# Mutational analysis of a nanobody designed against a PIN domain protein

The starting design is a 115-residue nanobody modelled with all three CDR loops against a largely helical surface of a PIN domain-containing protein from Oxalobacteraceae. All structures and effects on binding described here are computed, not measured.

Target sequence: MSLVLFDSNILIDNLEGHAAAVIEIMHYRDAMISSITWVEIACKMDHAGVQRFKKFLADASIQVVHPDDDIMERAALIRGRSLKTPPKLPLLDCIIRATAEVHRRVVITRNPADFGGEGPMVRVPYEIVNGLAINIRPPAP

Starting nanobody: QLQLVESGGGLVQAGGSMRLSCAASRNIYFTTMGWHRQAPGKQRELVAKIAFDSTDYADSVKGRFTISRDNTKNTVYLQMNSLKVEDTAVYYCAADSRWTNDTYWGQGTQVTVSS

Co-folded model of the target and the binder:
């Protein structure tokens, strides 16, 4: 079972009740999200929503990871490369990607371009088209 | 796509009570849910909405109508008490996504209040 980091769109899909996201999230243990991702999601909630989101993360065993020196140094390298080889990655996305790289996590996302493209360390579990989850790729046992 | 199905409408005497239900095809806890109504010859208006533990009501229904939800059944309710003839309308369930700005609507259920 892979150690993973969830991108915001996977968590949002789960919060909006997509079964494919629920299945993907519940497959993993000790998953991570960046604190940048936490802010992106929580900023759309009132106090009660934030409390329930915290409970969800705890129940799913999802750790919120803050940037440290290693993450920020990695983020600077990622940003620097993107400035030389388009497309330019937004700074916040560089921090999220650096979090996954420093912690050696497979990124789970619907937007693999944000993380350098689909590959061994970047997994696309499904697509959302017209509000439906399609092309579902179950995680490896 | 989120699908919403209203039920519970019909004919009721003025002063009576009625409960409307809206069943959602997936989890709605983080979704802003609401009831709107459209009377003959009038524009659709917000009646009530619920988001997390916050509720809001149109002035015309405050104290008479209560919006609630049961997240285990993915269902939103509108309890309507002390009904008046002017409450006669088609009632629509609505869901607003917080992150995608989409709004989803049900087909509506008729409520008729007779004097």
């Amino acid at each position: 079972m892979s150690l993973v980091l969830f991108d915001s769109n996977i968590l949002i899909d789960n919060l909006e009740g997509h079964a494919a996201a629920v299945i993907e999230i519940m497959h993993y243990r000790d998953a991570m999200i960046s604190s940048i991702t936490w802010v992106e999601i929580a900023c759309k909630m009132d106090h009660a929503g934030v409390q329930r989101f915290k409970k969800f993360l705890a129940d799913a065993s999802i750790q919120v990871v803050h940037p440290d020196d290693d993450i920020m140094e990695r983020a600077a390298l990622i940003r620097g490369r993107s400035l030389k080889t388009p497309p330019k990655l937004p700074l916040l996305d560089c921090i999220i990607r650096a979090t996954a790289e420093v912690h050696r996590r497979v990124v789970i996302t619907r937007n693999p371009a944000d993380f350098g493209g689909e590959g061994p360390m970047v997994r696309v579990p499904y697509e959302i088209v017209n509000g439906l989850a399609i092309n579902i790729r179950p995680p490896a046992p | 796509q989120l699908q919403l199905v209203e039920s519970g409408g019909g004919l009721v005497q003025a002063g009576g009570s009625m409960r409307l239900s809206c069943a959602a095809s997936r989890n709605i806890y983080f979704t802003t849910m609401g009831w709107h109504r459209q009377a003959p010859g009038k524009q659709r208006e917000l009646v009530a909405k619920i988001a997390f533990d916050s509720t809001d009501y149109a002035d015309s229904v405050k104290g008479r109508f209560t919006i609630s939800r049961d997240n285990t059944k993915n269902t939103v309710y509108l309890q309507m008490n002390s009904l008046k003839v002017e409450d006669t309308a088609v009632y629509y369930c609505a869901a607003d996504s917080r992150w995608t700005n989409d709004t989803y609507w049900g087909q509506g259920t008729q409520v008729t209040v007779s004097s």

Numbering is sequential along each chain and follows no antibody scheme. In CDR1, R26 hydrogen-bonds to the backbone of target E16, Y29 lies against target R52, and F30 meets target L15, M45 and R52. CDR2 sits over the target segment from M45 to G49. In CDR3, S97 hydrogen-bonds to target E16 and R98 to the backbone of target K44, while W99 rests between the target stretches around L15 and I41. Each mutant is compared with the parent sequence, meaning the best design so far.

## 1. S54L

The CDR2 mutation S54L is computed to be unfavorable. In the parent sequence, S54 hydrogen-bonds to target D46, whereas the mutant has no reliably predicted position on the target. Leucine cannot donate that bond, and its nonpolar bulk probably sits poorly beside a carboxylate.

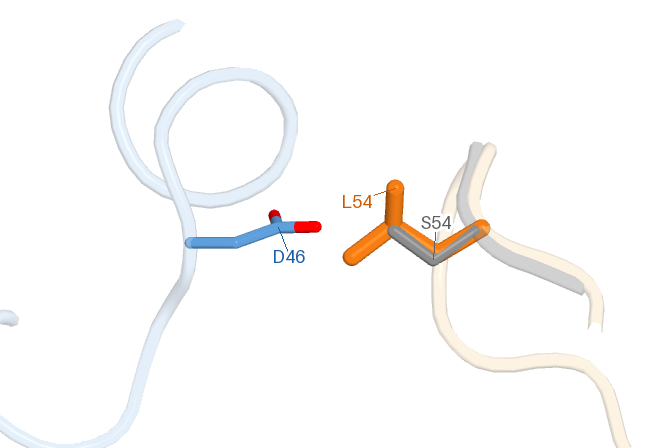
S54L beside target D46, with the mutant laid onto the parent's pose; the old side chain is gray, the new one orange and the target blue. These views use one predicted model apiece and draw its polar contacts as dashes; the discussion ignores those that don't recur across predictions.

## 2. F30Y and F52Y

Together, F30Y and F52Y are computed to be unfavorable. Binder F30 packs against target L15, M45 and R52, and binder F52 against target M45, D46 and G49. With both rings hydroxylated, the binding mode becomes uncertain. Burying a polar group near M45 may be costly, but neither mutation is tested alone.

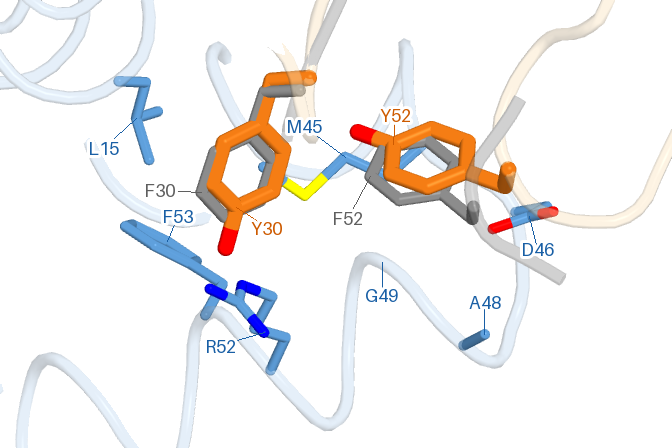
F30Y and F52Y with target L15, M45, D46, G49 and R52.

## 3. R26Q and R98H

The computed effect of R26Q with R98H is unfavorable. The parent's arginines hydrogen-bond to the target backbone, R26 at E16 and R98 at K44. The mutant cannot be placed with confidence, perhaps because the shorter side chains lack the reach or positive charge of arginine.

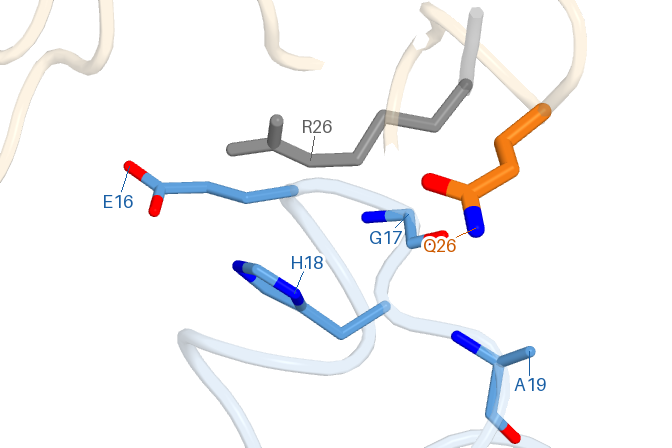
R26Q beside target E16, G17, H18 and A19.

## 4. Y29E

Y29E, in CDR1, is computed to be strongly favorable. Where tyrosine rests against target R52, glutamate forms a salt bridge with it, and this charge pairing is the likely source of the gain. Binder F52 also gains packing against target A48, and binder R98 against target K44. The hydrogen bond from S54 to target D46 disappears, so it is evidently dispensable here. This mutant becomes the parent sequence.

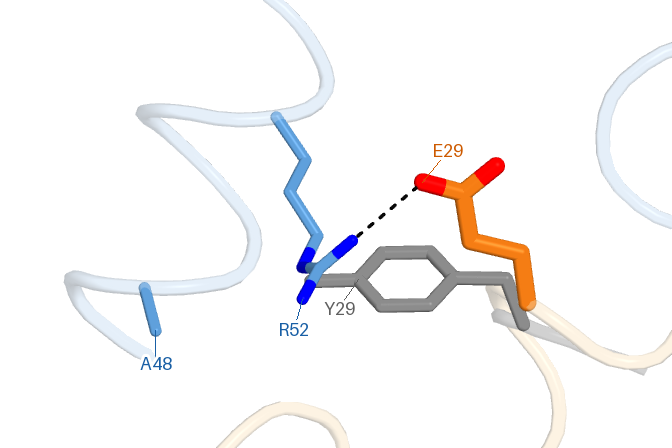
Y29E with target A48 and R52.

## 5. W99S and T100G

Combining W99S and T100G is computed to be strongly unfavorable. W99 packs against target I12, L15, E16, I41, K44 and M45 and hydrogen-bonds to the I41 backbone, while T100 only grazes target E16. No dependable complex emerges for the mutant. Loss of the large indole is the likelier cause, although glycine may also loosen CDR3.

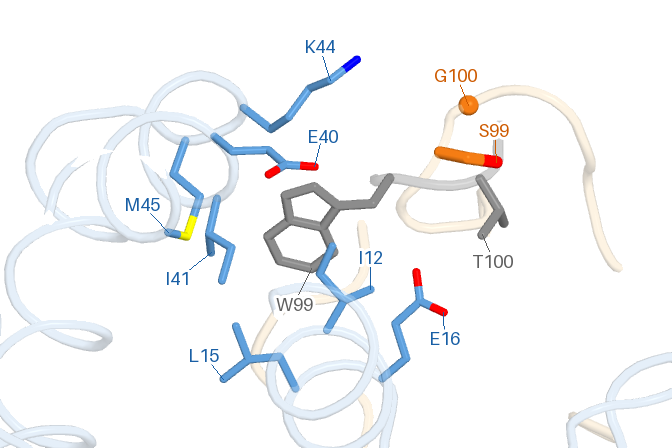
W99S and T100G laid onto the parent's pose, with target I12, L15, E16, I41, K44 and M45.

## 6. W99L

On its own, W99L is computed to be highly unfavorable. The tryptophan's broad contact gives way to an uncertain placement of the nanobody. Hydrophobicity alone therefore seems insufficient: leucine is probably too small to span target L15 and I41, and it lacks the ring NH that can bond to a backbone carbonyl.

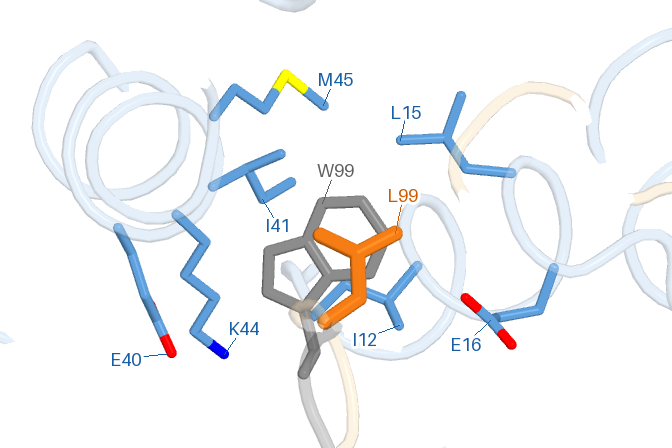
W99L among target I12, L15, E16, I41, K44 and M45.

## 7. R26L and F52L

For R26L with F52L, the computed effect is strongly unfavorable. In the parent sequence, R26 bonds to the target's E16 backbone and lies along its G17 and H18, while F52 covers target M45, A48, G49 and R52. The mutant has no well-defined pose. Leucine cannot replace the arginine's hydrogen bond, though either mutation could contribute.

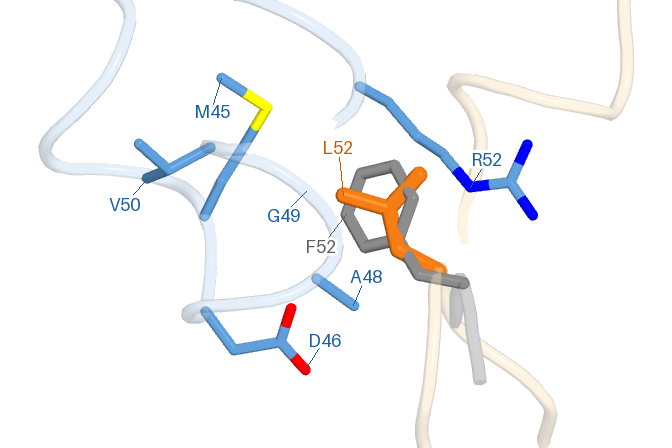
F52L laid onto the parent's pose, near target M45, A48, G49 and R52.

## 8. F30L

The single mutation F30L is computed to be very unfavorable. Binder F30 occupies a mostly nonpolar patch formed by target L15, M45, R52 and F53, and with leucine the complex is no longer reliably predicted. The patch appears to need the size and flat face of a ring.

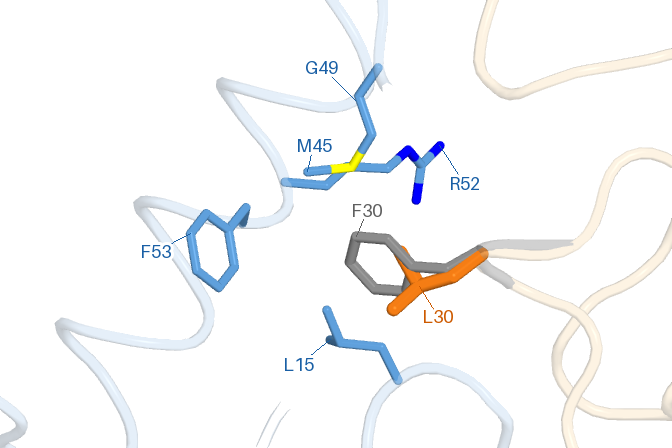
F30L laid onto the parent's pose, with target L15, M45, G49, R52 and F53.

## 9. F30I and R98H

A mutant carrying F30I and R98H is computed to be strongly unfavorable. It gives up both the ring against target L15 and M45 and the arginine bonded to the target's K44 backbone, and its placement is unresolved. By analogy with F30L, isoleucine could be enough to cause this, but the effects are not separated.

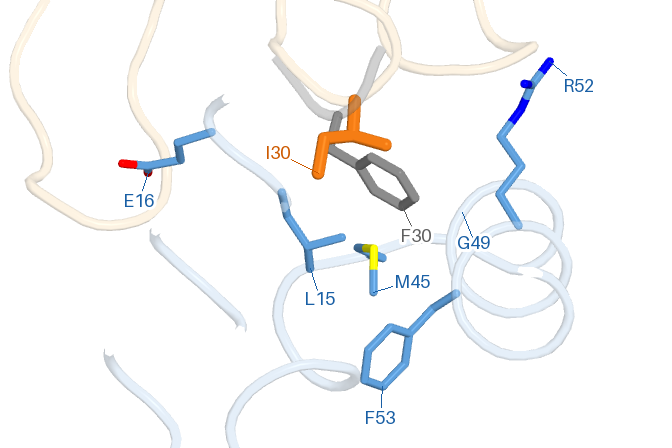
F30I laid onto the parent's pose, near target L15, M45, R52 and F53.

## 10. S97G and R98F

S97G and R98F are jointly computed to be highly unfavorable. The original side chains hydrogen-bond to target E16 and the target's K44 backbone, respectively, and neither replacement has a side chain able to do so. That loss, or added flexibility beside binder W99, may explain why no convincing pose is found.

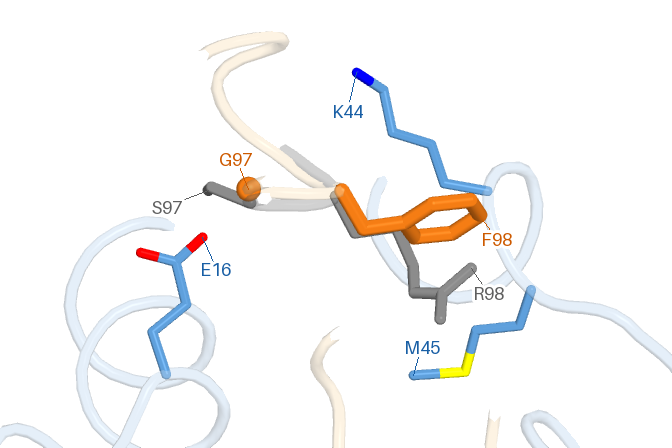
S97G and R98F with target E16, K44 and M45.

## 11. S97D

The computed effect of S97D alone is strongly unfavorable. Serine offers a hydroxyl to target E16, whereas aspartate would bring one carboxylate up against another. Repulsion and the missing donor are plausible causes, although the mutant's structure is too uncertain to show them.

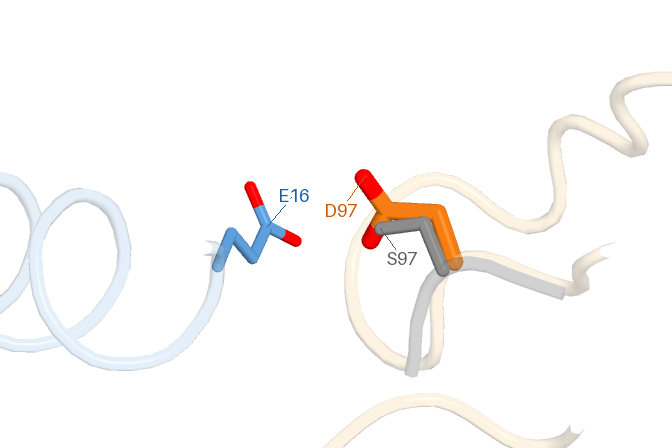
S97D beside target E16.

## 12. N27Y and R98K

Pairing N27Y with R98K is computed to be very unfavorable. Binder position 27 only brushes target E16 and G17, before and after. Lysine at 98 still packs against target K44 but loses the backbone hydrogen bond, and binder F52 loses its packing on target M45. These changes suggest that positive charge alone does not replace arginine, though a cost from the tyrosine cannot be excluded.

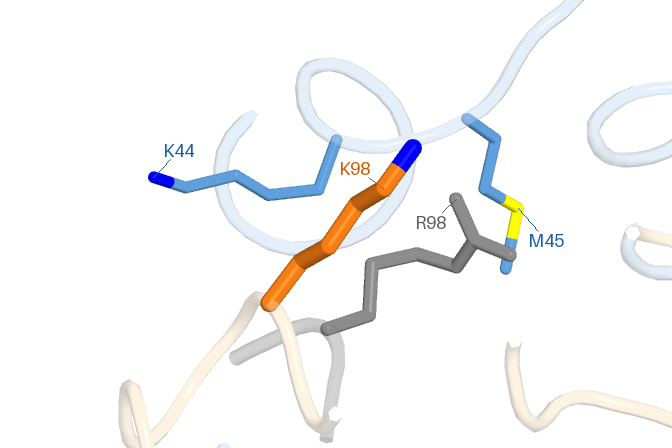
R98K with target K44 and M45.

## 13. F52D

F52D is computed to be roughly neutral. Aspartate keeps contact with target M45 and G49, gives up target A48 and R52, and hydrogen-bonds to the backbone of target D46. Binder D53 and S54 also gain hydrogen bonds to D46. These gains may be offset by the lost ring and by like-charge repulsion between the new aspartate and D46. The parent sequence keeps F52, although an aromatic residue is apparently not essential there.

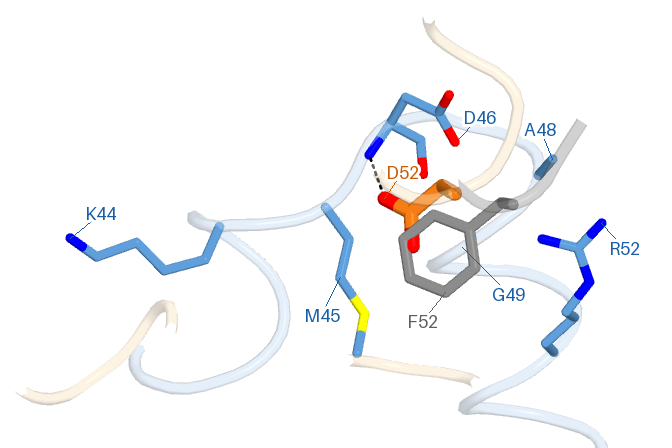
F52D with target K44, M45, D46, A48, G49 and R52.

## 14. A51S and T100N

A51S with T100N is computed to be favorable. Binder position 51 remains at the edge of contact with target D46, while asparagine at 100 turns a glancing contact with target E16 into a hydrogen bond. Elsewhere, binder R98 gains packing on target M45 and F52 loses it on target A48. The amide donor is a plausible source of the gain, though it is not isolated. Both mutations enter the parent sequence.

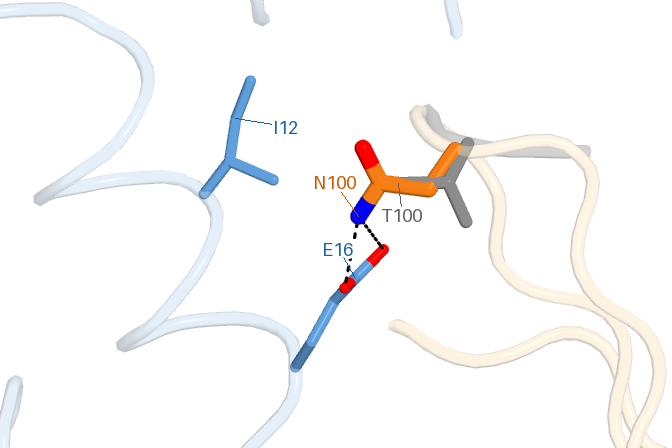
T100N with target I12 and E16.

## 15. R26S and E29M

The combination of R26S and E29M is computed to be strongly unfavorable. In the current parent, R26 engages target E16, G17 and H18, and E29 rests against target R52. The mutant cannot be positioned reliably. Serine is probably too short to reach the target loop, and methionine offers no charge to complement R52.

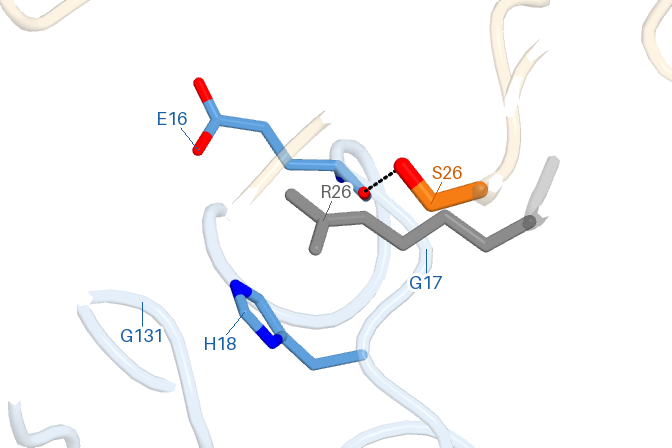
R26S with target E16, G17, H18 and G131.

## 16. E29D and S97K

Introducing E29D and S97K is computed to be highly unfavorable. The parent residues contact target R52 and E16, respectively, but the mutant yields no trustworthy arrangement. Aspartate keeps the charge with less reach, and lysine, although opposite in charge to E16, may be too long for the serine's place.

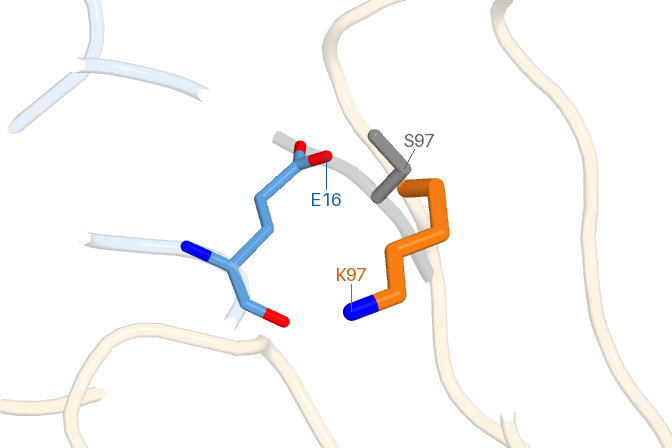
S97K laid onto the parent's pose, beside target E16.

## 17. F52Q and N100E

F52Q and N100E have a strongly unfavorable computed effect. F52 packs against target M45, G49 and R52, and N100 hydrogen-bonds to target E16; after mutation, the binding mode is unclear. Since position 52 tolerates aspartate in an earlier parent, repulsion between the new glutamate and E16 is the more likely explanation.

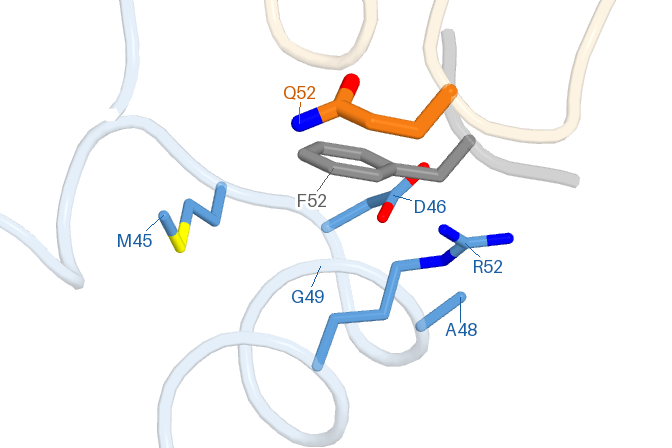
F52Q with target M45, D46, A48, G49 and R52.

## 18. T31F and D96S

T31F together with D96S is computed to be favorable. Neither original residue makes a steady target contact. The new phenylalanine packs against target E16, while S96 still has no consistent partner. Meanwhile, binder F30 loses contact with target F53, and R98 loses both its hydrogen bond and its packing with target K44. The added ring may outweigh these losses, or removing a negative charge may help indirectly. Both mutations are carried forward.

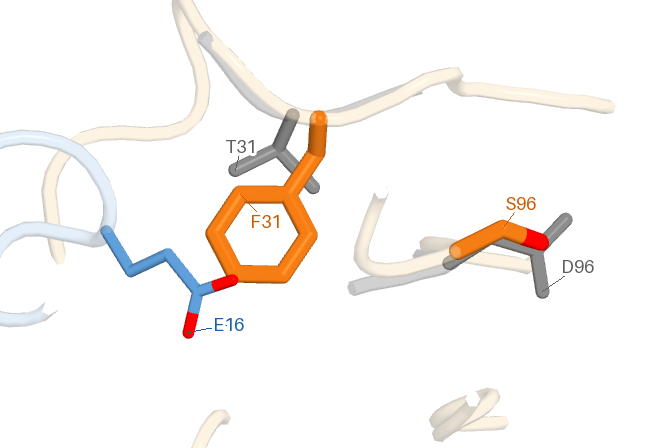
T31F and D96S with target E16.

## The final design and what the target favors

The best design overall carries Y29E, T31F, A51S, D96S and T100N, and its predicted binding is far more favorable than that of the start.

Final sequence: QLQLVESGGGLVQAGGSMRLSCAASRNIEFFTMGWHRQAPGKQRELVAKISFDSTDYADSVKGRFTISRDNTKNTVYLQMNSLKVEDTAVYYCAASSRWNNDTYWGQGTQVTVSS

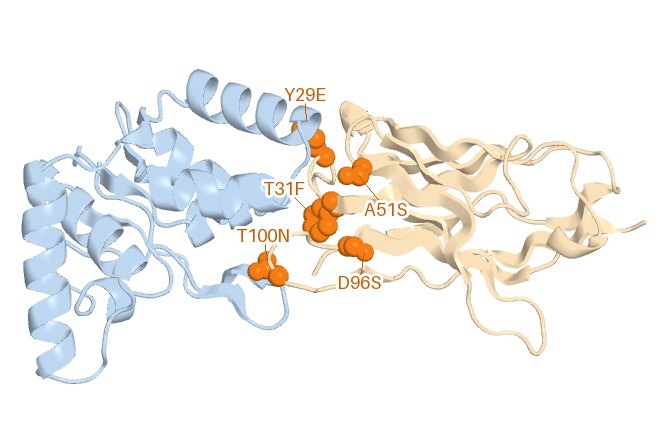
The whole final complex, with the target pale blue, the binder pale orange and the side chains that differ from the start as orange spheres.

In this confidently predicted interface, binder E29 and D53 both form salt bridges with target R52, although framework R69 brings a like charge close to it. Binder R26 adds a hydrogen bond to target H18, and the backbone of binder Q1 bonds to that of target G131.

The predictions favor an aromatic core over target L15 and M45: tryptophan at binder position 99, which also bonds to the target's I41 backbone, and phenylalanine at 30. Leucine substitutes for neither. Around this core, they favor glutamate at 29 facing target R52, and neutral hydrogen-bond donors, serine at 97 and asparagine at 100, facing target E16. Phenylalanine at 31 adds packing there, although it and N100 are supported only by paired mutations.

Arginine is best retained at binder positions 26 and 98, with the caveats that neither is mutated alone and that the final design lacks the R98 contacts with target K44. Binder position 52 accepts either phenylalanine or aspartate. The predictions argue most clearly against shrinking the aromatic core or placing an acidic side chain next to target E16.